The target is DNA-directed RNA polymerase subunit beta from the Burkholderia cepacia complex, possibly a single domain of it: MEVDVVVHAKARKIHVLAVVDTERVKVTYGPNSDRLAPTSVSPRHLFVTGAGLRGDIGELKFEARIGDIVSMTGVSIYNNSDDAVIVYGVHPVERGPVFNRFKLHYVKRMAGVQPDPDSPNKNGLPAVEREISFSSFESKIAAHGVERIDLAFALYALSGNGQDQEIFGYYRCELTVAVERLRSTDAE

The starting design is a 64-residue minibinder: MTPEQFEQIRQAFILIGATPEDATDSAQSIRRQVEALGDEEKVPLLTNVLQRLAVIIDAIRKSR

This is the structural model for those sequences.
């Protein structure tokens, strides 16, 4: 049995998506216009997921190396088409050793690919290219372990005219994040 | 969640670039979260969201 040491593997990015059940949040907690004092909500109203992510409600568990980047963003369960969600902060509940400070990472694509609403086949293709923007909060992983973080998000509700998304409230949700060491797969 | 829905979600993760093992883990996590709250009617919405995840990941990768 031989174990290979991977010394110079490039940093990976671990993508986390928080999918918010915005109808349940609105009904359960009501509006809140104070961005600086978001309403605390139960993690039961979020589906937190991504490739290789494990965990139950309110938990996020994954394997990573020190130096890997975790990237977090959010969306409504309607993919922001009706109600919309914008994650505007990721903060530690208590300062810990696992994550460097989360920073906003913003990407603008001048010719991002999107479905064509006027496509000849009524299926979105061929696609159109339009300016699109993406954001996430990123942190470099500094240690393995377990930390609690607050995910702060704004909820915009689709207005009665079906065209406008209007601020409904500001919320925060505590998640427990467990970062584990990568396993060796060569052992037998 | 039906076996067919589970497989749709698992395949979405594979298309995003997950290994088969990671895709299974992620689909199982979603299934447990849905089943814990009885949110079976949300599965088609979640599947649609996952299909859109590839756009976000691709945009972030290309920013490097």
């Amino acid at each position: 049995m031989e174990v290979d040491v991977v010394v110079h593997a490039k940093a990976r990015k671990i993508h986390v998506l928080a999918v918010v059940d915005t109808e349940r949040v609105k009904v359960t907690y009501g509006p809140n216009s104070d961005r600086l004092a978001p309403t605390s909500v139960s993690p039961r109203h979020l589906f937190v997921t991504g490739a290789g992510l494990r965990g139950d409600i309110g938990e996020l568990k994954f394997e990573a190396r020190i130096g890997d980047i975790v990237s977090m963003t959010g969306v409504s369960i309607y993919n922001n088409s009706d109600d919309a969600v914008i994650v505007y902060g990721v903060h530690p509940v208590e300062r810990g050793p696992v994550f460097n400070r989360f920073k906003l990472h913003y990407v603008k694509r001048m010719a991002g690919v999107q479905p064509d609403p006027d496509s000849p086949n009524k299926n979105g293709l061929p696609a159109v290219e339009r300016e699109i923007s993406f954001s996430s909060f990123e942190s470099k992983i500094a240690a393995h372990g377990v930390e609690r973080i607050d995910l702060a998000f704004a909820l915009y509700a689709l207005s009665g005219n079906g065209q406008d998304q209007e601020i409904f409230g500001y919320y925060r949700c505590e998640l427990t994040v467990a970062v584990e060491r990568l396993r060796s797969t060569d052992a037998e | 969640m039906t076996p067919e829905q589970f497989e749709q979600i698992r395949q979405a993760f594979i298309l995003i670039g997950a290994t088969p093992e990671d895709a299974t883990d992620s689909a199982q996590s979603i299934r447990r979260q849905v089943e814990a709250l009885g949110d079976e009617e949300k599965v088609p919405l979640l599947t649609n969201v996952l299909q859109r995840l590839a756009v976000i990941i691709d945009a972030i990768r290309k920013s490097r």

The binder's three helices meet target strands bearing Val19, Phe47, Thr49 and Ile77, and a neighboring loop that includes Gly50 through Ile57. Every structure and every effect on binding here is computed, and none is measured.

Suppose someone puts aspartate in place of Glu21, which grazes target Arg183, and lysine in place of Leu46, which rests on target Val19, Phe47 and Ile77. Is that a predicted upgrade? No, a large downgrade, with no reliable placement of the binder. Burying a charge among hydrophobic residues is probably costly, though either mutation could be responsible.

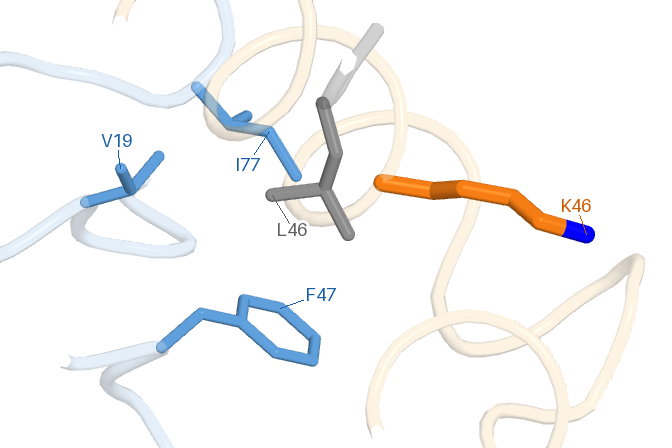
Lysine in place of Leu46, overlaid on the earlier pose, with the old side chain gray, the new one orange, and target Val19, Phe47 and Ile77 blue. Dashes in these pictures mark polar contacts in a single prediction; the text counts only contacts that most of the models share.

How does binding change with tyrosine in place of Arg32 and asparagine in place of Gln33? The arginine forms a salt bridge with target Asp56; the glutamine touches target Phe47, Asp56 and Ile57 and hydrogen-bonds to the Val48 backbone. Predicted binding erodes sharply, leaving the pose uncertain. Lost charge, shorter reach or both may explain it.

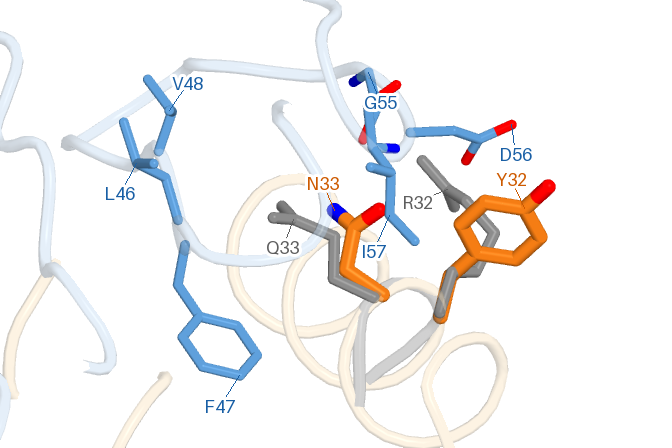
Tyrosine in place of Arg32 and asparagine in place of Gln33, overlaid on the earlier pose near target Phe47, Val48 and Asp56.

Is glycine in place of Arg64, which has no lasting target contact, an improvement over the starting design? No, it is a predicted step backward. Glycine makes no steady contact either, and binder Ala18 gains target Ala51, so the contacts do not explain the decline.

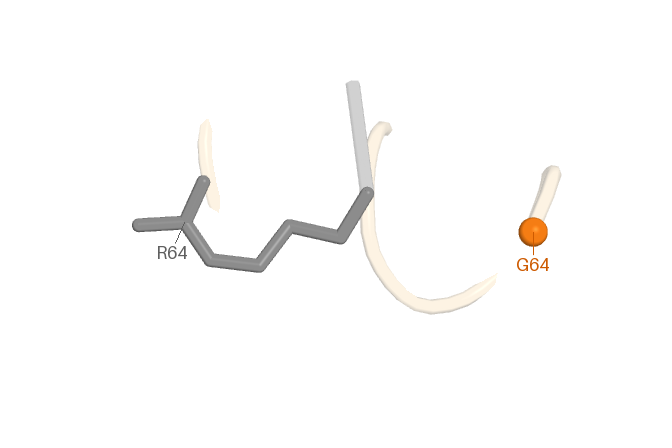
Glycine in place of Arg64, with the old binder overlaid on the new pose and no target residue nearby.

With tryptophan in place of Glu21, which only brushes target Arg183, would binding suffer? Yes, the prediction is far worse, and no trustworthy pose emerges. So faint a contact does not account for so large a loss.

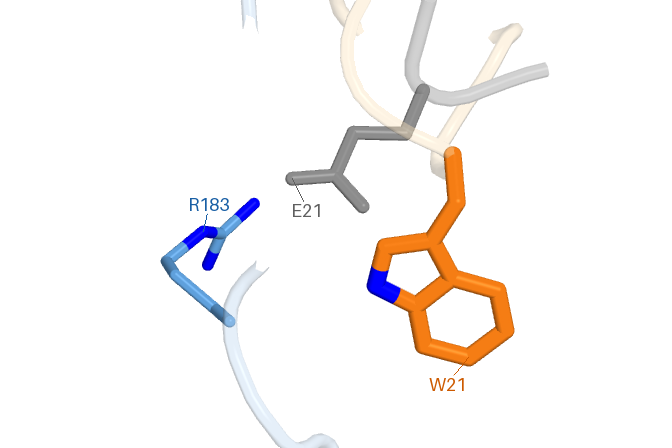
Tryptophan in place of Glu21, overlaid on the earlier pose near target Arg183.

Would leucine in place of Ile30, which sits against target Thr49 from the second helix, strengthen the grip? Yes, modelled binding strengthens, and this variant becomes the current lead. Leucine touches the same threonine, so its different branching may simply suit the space or the helix better.

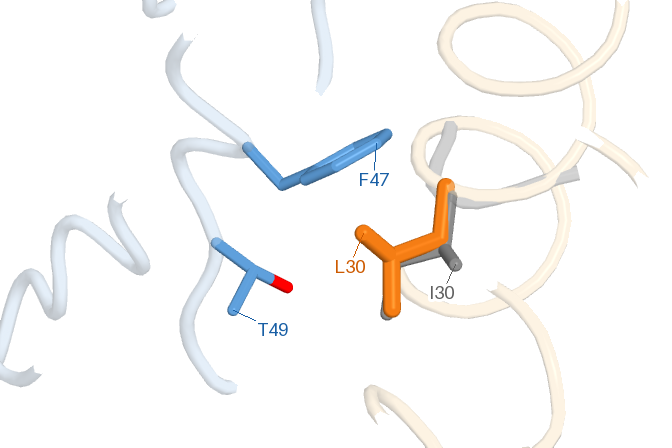
Leucine in place of Ile30, beside target Phe47 and Thr49.

Suppose we put proline in place of Leu46, the third helix's contact with target Val19, Phe47 and Ile77. Would that be an upgrade? No, it is a steep predicted downgrade, without a dependable pose. Proline lacks a backbone hydrogen-bond donor and likely disrupts both the helix and its hydrophobic packing.

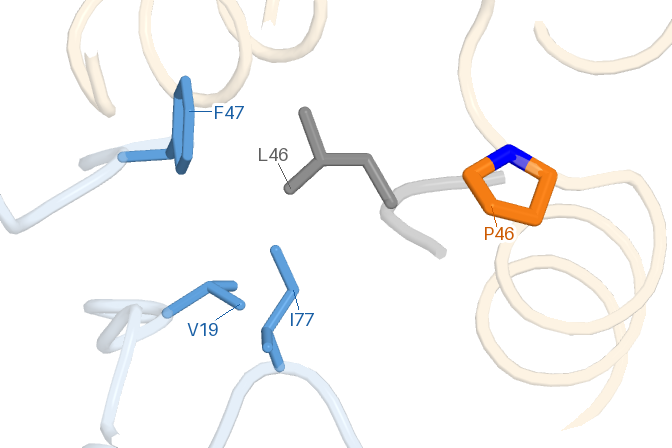
Proline in place of Leu46, overlaid on the earlier pose near target Val19, Phe47 and Ile77.

What happens with tryptophan in place of both Asp39 and Leu45? The aspartate pairs with target Arg24 and touches Phe47, while the leucine lies on target Ile77 and Tyr78. Computed binding erodes badly, and the binder cannot be placed with confidence. Either bulky ring might crowd the interface.

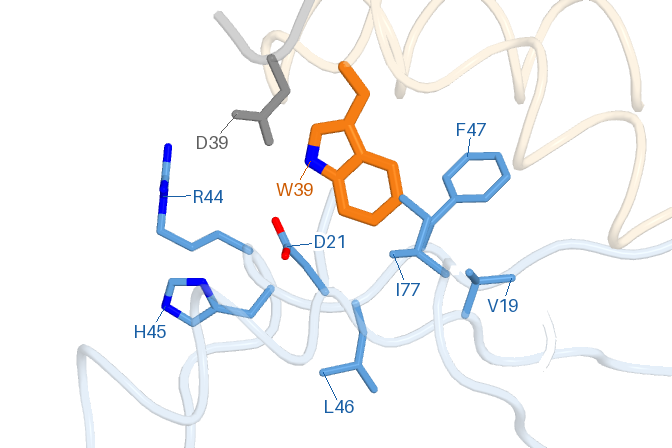
Tryptophan in place of Asp39, near target Asp21, Arg44 and Phe47.

Is the variant with methionine in place of Ile16, which lacks a steady contact, and arginine in place of Asp25, which leans on target Arg54, an improvement over the current lead? Yes, a predicted improvement, and both mutations carry forward. Methionine grazes target Ala51; arginine forms a salt bridge with target Glu63 while staying against the like-charged Arg54. Binder Leu30 shifts from target Thr49 to Phe47, and binder Leu53 meets target Leu17. Neither mutation can take sole credit.

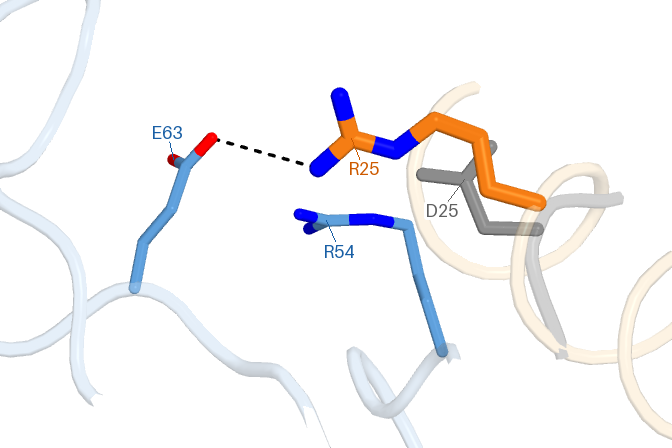
Arginine in place of Asp25, beside target Arg54 and Glu63.

With alanine in place of Asp39, which touches target Phe47 and bridges to target Arg24, would binding suffer? No, it is predicted to improve, making this the current lead. Alanine keeps the phenylalanine contact without the salt bridge, while binder Met16 reaches target Leu17 and binder Leu30 regains target Thr49. A small nonpolar group plausibly suits the aromatic neighbor better than a charge does.

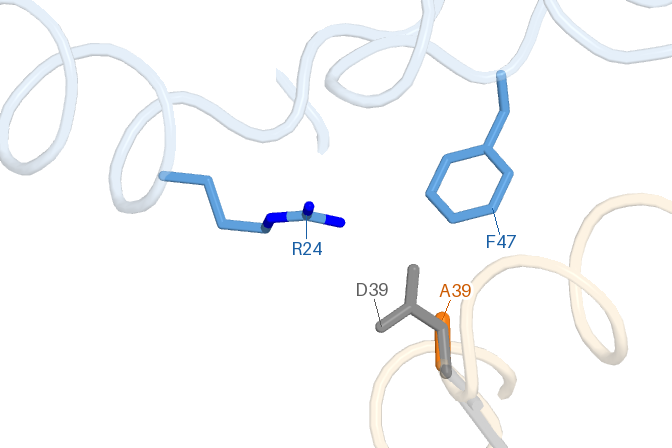
Alanine in place of Asp39, beside target Arg24 and Phe47.

Would the grip strengthen with tyrosine in place of Leu45, which contacts target Ile77 and Tyr78, and tryptophan in place of binder Ile57, which contacts target His15 and Phe134? No, the modelled grip weakens greatly. Tyrosine keeps both partners, but tryptophan loses Phe134, and binder Met16 loses its contacts. Extra bulk at either position may shift the binder.

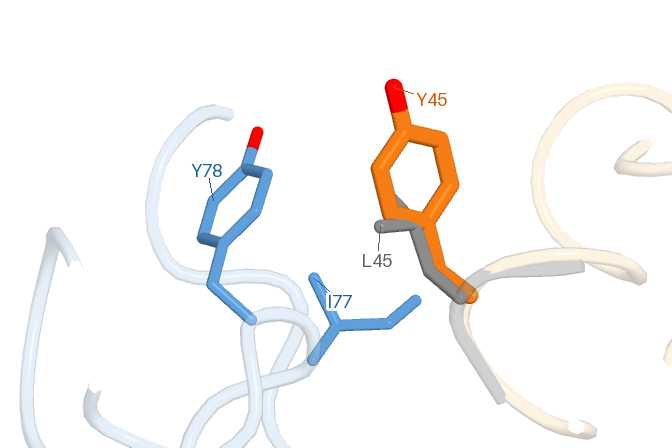
Tyrosine in place of Leu45, against target Ile77 and Tyr78.

Suppose we use glutamine in place of Arg52, which lies against target Asn79. Is that an upgrade? No, a large downgrade is predicted. Glutamine hydrogen-bonds to that asparagine, but binder Leu30 and Leu50 leave target Thr49, and binder Met16 leaves target Leu17. The new bond apparently cannot repay the lost packing.

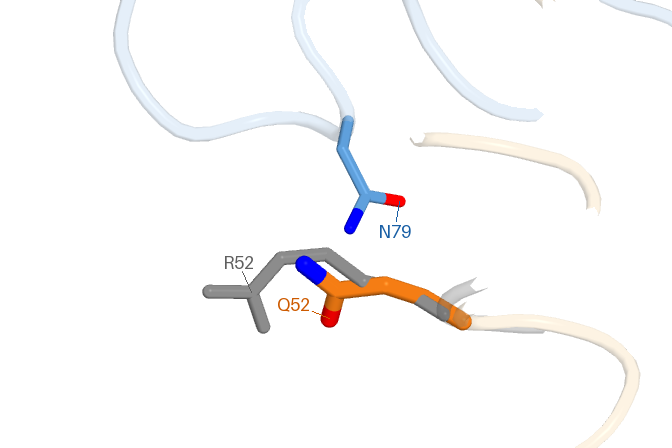
Glutamine in place of Arg52, beside target Asn79.

How does glutamate in place of Arg25, which touches target Arg54 and lies near the similarly positive Arg183, change binding? It leaves predicted binding about as is, and the current lead stays. Glutamate also rests on Arg54, suggesting that the sign of the charge here matters little.

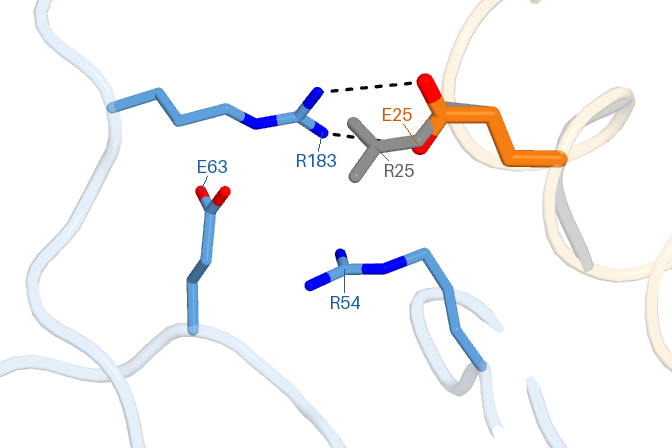
Glutamate in place of Arg25, near target Arg54, Glu63 and Arg183.

Is tyrosine in place of Leu30, now nestled against target Phe47 and Thr49, an improvement? No, it is a long step backward in the prediction. Tyrosine keeps only Phe47, and binder Phe13 also loses target Thr49. The space seems suited to leucine or isoleucine but too tight for a ring with a polar tip.

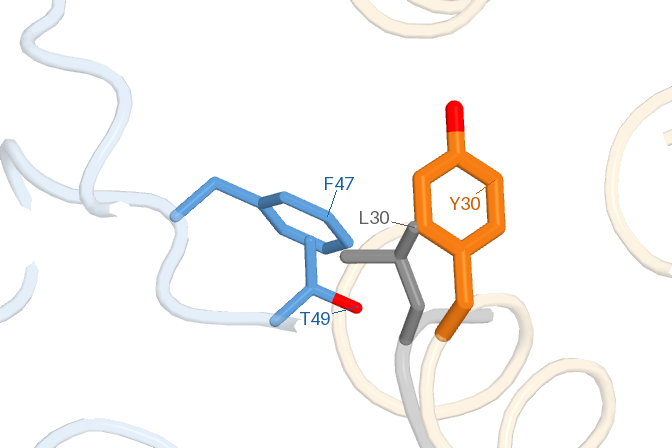
Tyrosine in place of Leu30, beside target Phe47 and Thr49.

If we put isoleucine in place of Val34, another neighbor of target Phe47, would binding suffer? No, it is expected to hold steady, and the current lead keeps valine. The contact persists, so the extra carbon appears tolerated without adding much.

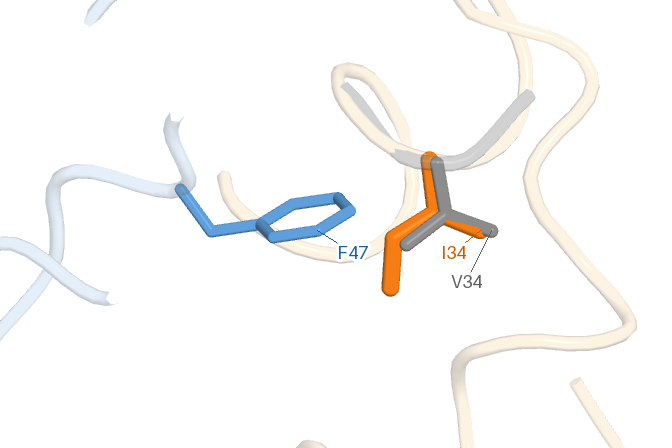
Isoleucine in place of Val34, against target Phe47.

Would tyrosine in place of Ala39, on target Phe47, and tryptophan in place of Ile56, on target Phe134, tighten the grip? No, the computed grip is much weaker. Both contacts survive and tryptophan adds target Ile132, but binder Phe13 and Leu30 lose target Thr49. One or both rings may lever the other helices out of position.

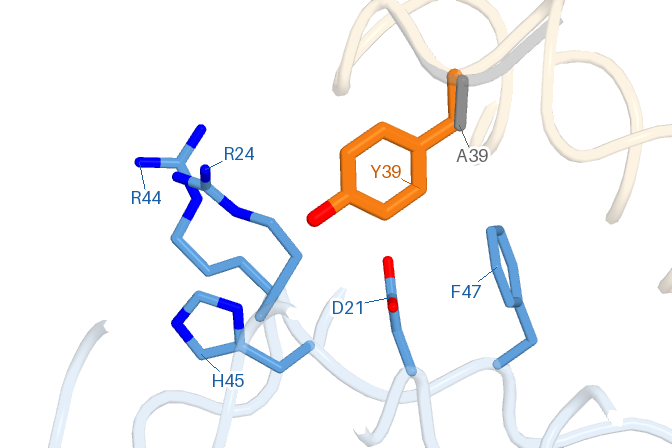
Tyrosine in place of Ala39, near target Arg24, Arg44 and Phe47.

Suppose tyrosine goes in place of Ala59, which just reaches target Arg109. Would that be an upgrade? No, predicted binding falls steeply. Tyrosine hydrogen-bonds to the backbone of target Ala111, yet binder Met16, Leu30 and Val49 lose target Leu17, Thr49 and Val19, respectively. Accommodating the ring probably disturbs the wider fit.

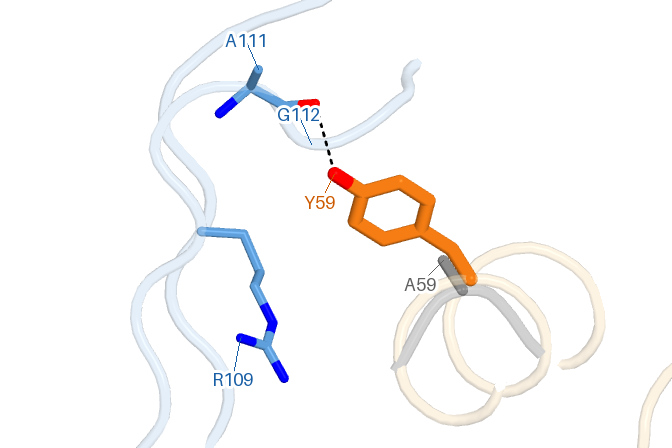
Tyrosine in place of Ala59, near target Arg109, Ala111 and Gly112.

What does phenylalanine in place of both binder Leu37 and Leu53 do? The former touches target Arg44, Phe47 and Ile57, the latter target Leu17. Modelled binding stays roughly level, and neither mutation is kept. Binder Phe37 adds target Leu46, and binder Phe53 adds target His15, Thr73 and Phe134, but packing lost elsewhere, notably on target Thr49, may cancel the gains.

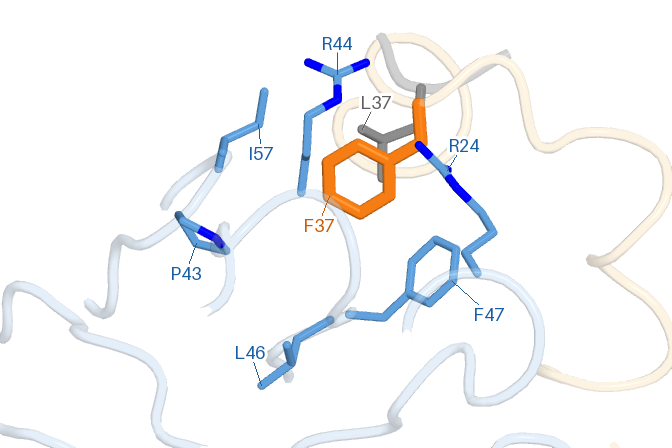
Phenylalanine in place of Leu37, among target Arg44, Leu46, Phe47 and Ile57.

Is methionine in place of binder Leu53, which rests on target Leu17, an improvement over the current lead? No, it is predicted to be on par, so leucine stays. Methionine keeps that contact and reaches target Phe134, while binder Leu30 loses target Thr49, perhaps an even trade.

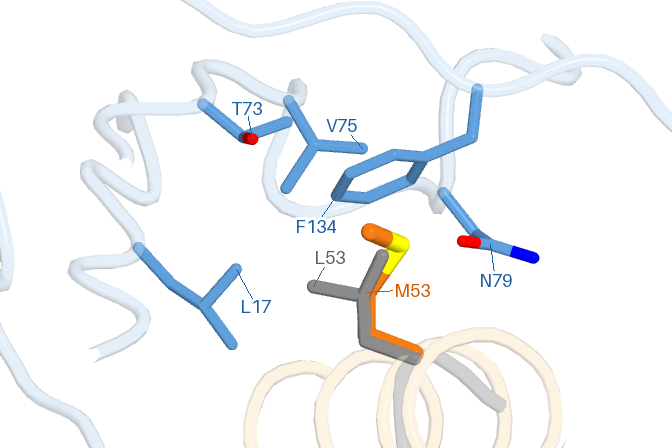
Methionine in place of Leu53, near target Leu17 and Phe134.

The best design overall has methionine in place of Ile16, arginine in place of Asp25, leucine in place of Ile30 and alanine in place of Asp39. Its interface is confidently modelled, and it is predicted to bind far better than the start: MTPEQFEQIRQAFILMGATPEDATRSAQSLRRQVEALGAEEKVPLLTNVLQRLAVIIDAIRKSR

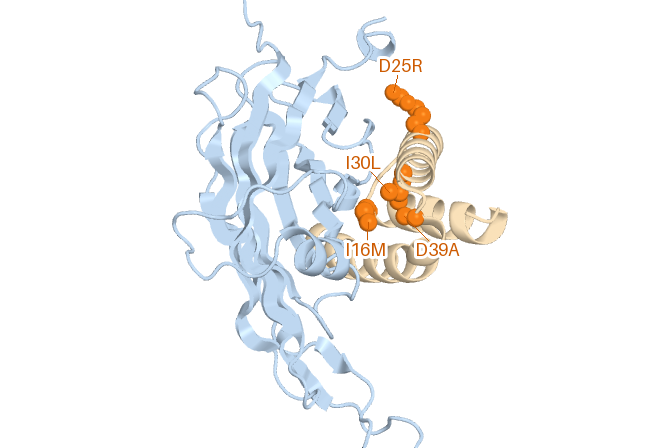
The final complex, with the target pale blue, the binder pale orange and the side chains that differ from the start as orange spheres.

What, then, does this target want? The predictions favor a hydrophobic face of modest-sized side chains. Binder Leu30, Val34, Leu37 and a small, uncharged Ala39 surround target Phe47, while binder Phe13, Leu30 and Leu50 cover target Thr49. Along the third helix, Leu45, Leu46 and Val49 cover the patch around target Val19 and Ile77, and binder Ile56, Ile57 and Ile60 meet target Phe134.

Among polar residues, the favored design keeps Ser26, Ser29 and Gln33 hydrogen-bonded to the target backbone, Lys42 paired with target Asp21, and Arg52 against target Asn79. Binder position 25 accepts either charge, whereas Glu21 and Arg64 seem worth keeping despite making little contact. The predictions disfavor proline, and possibly charge, at binder position 46, and most variants that add tyrosine or tryptophan, even when the ring gains a contact of its own.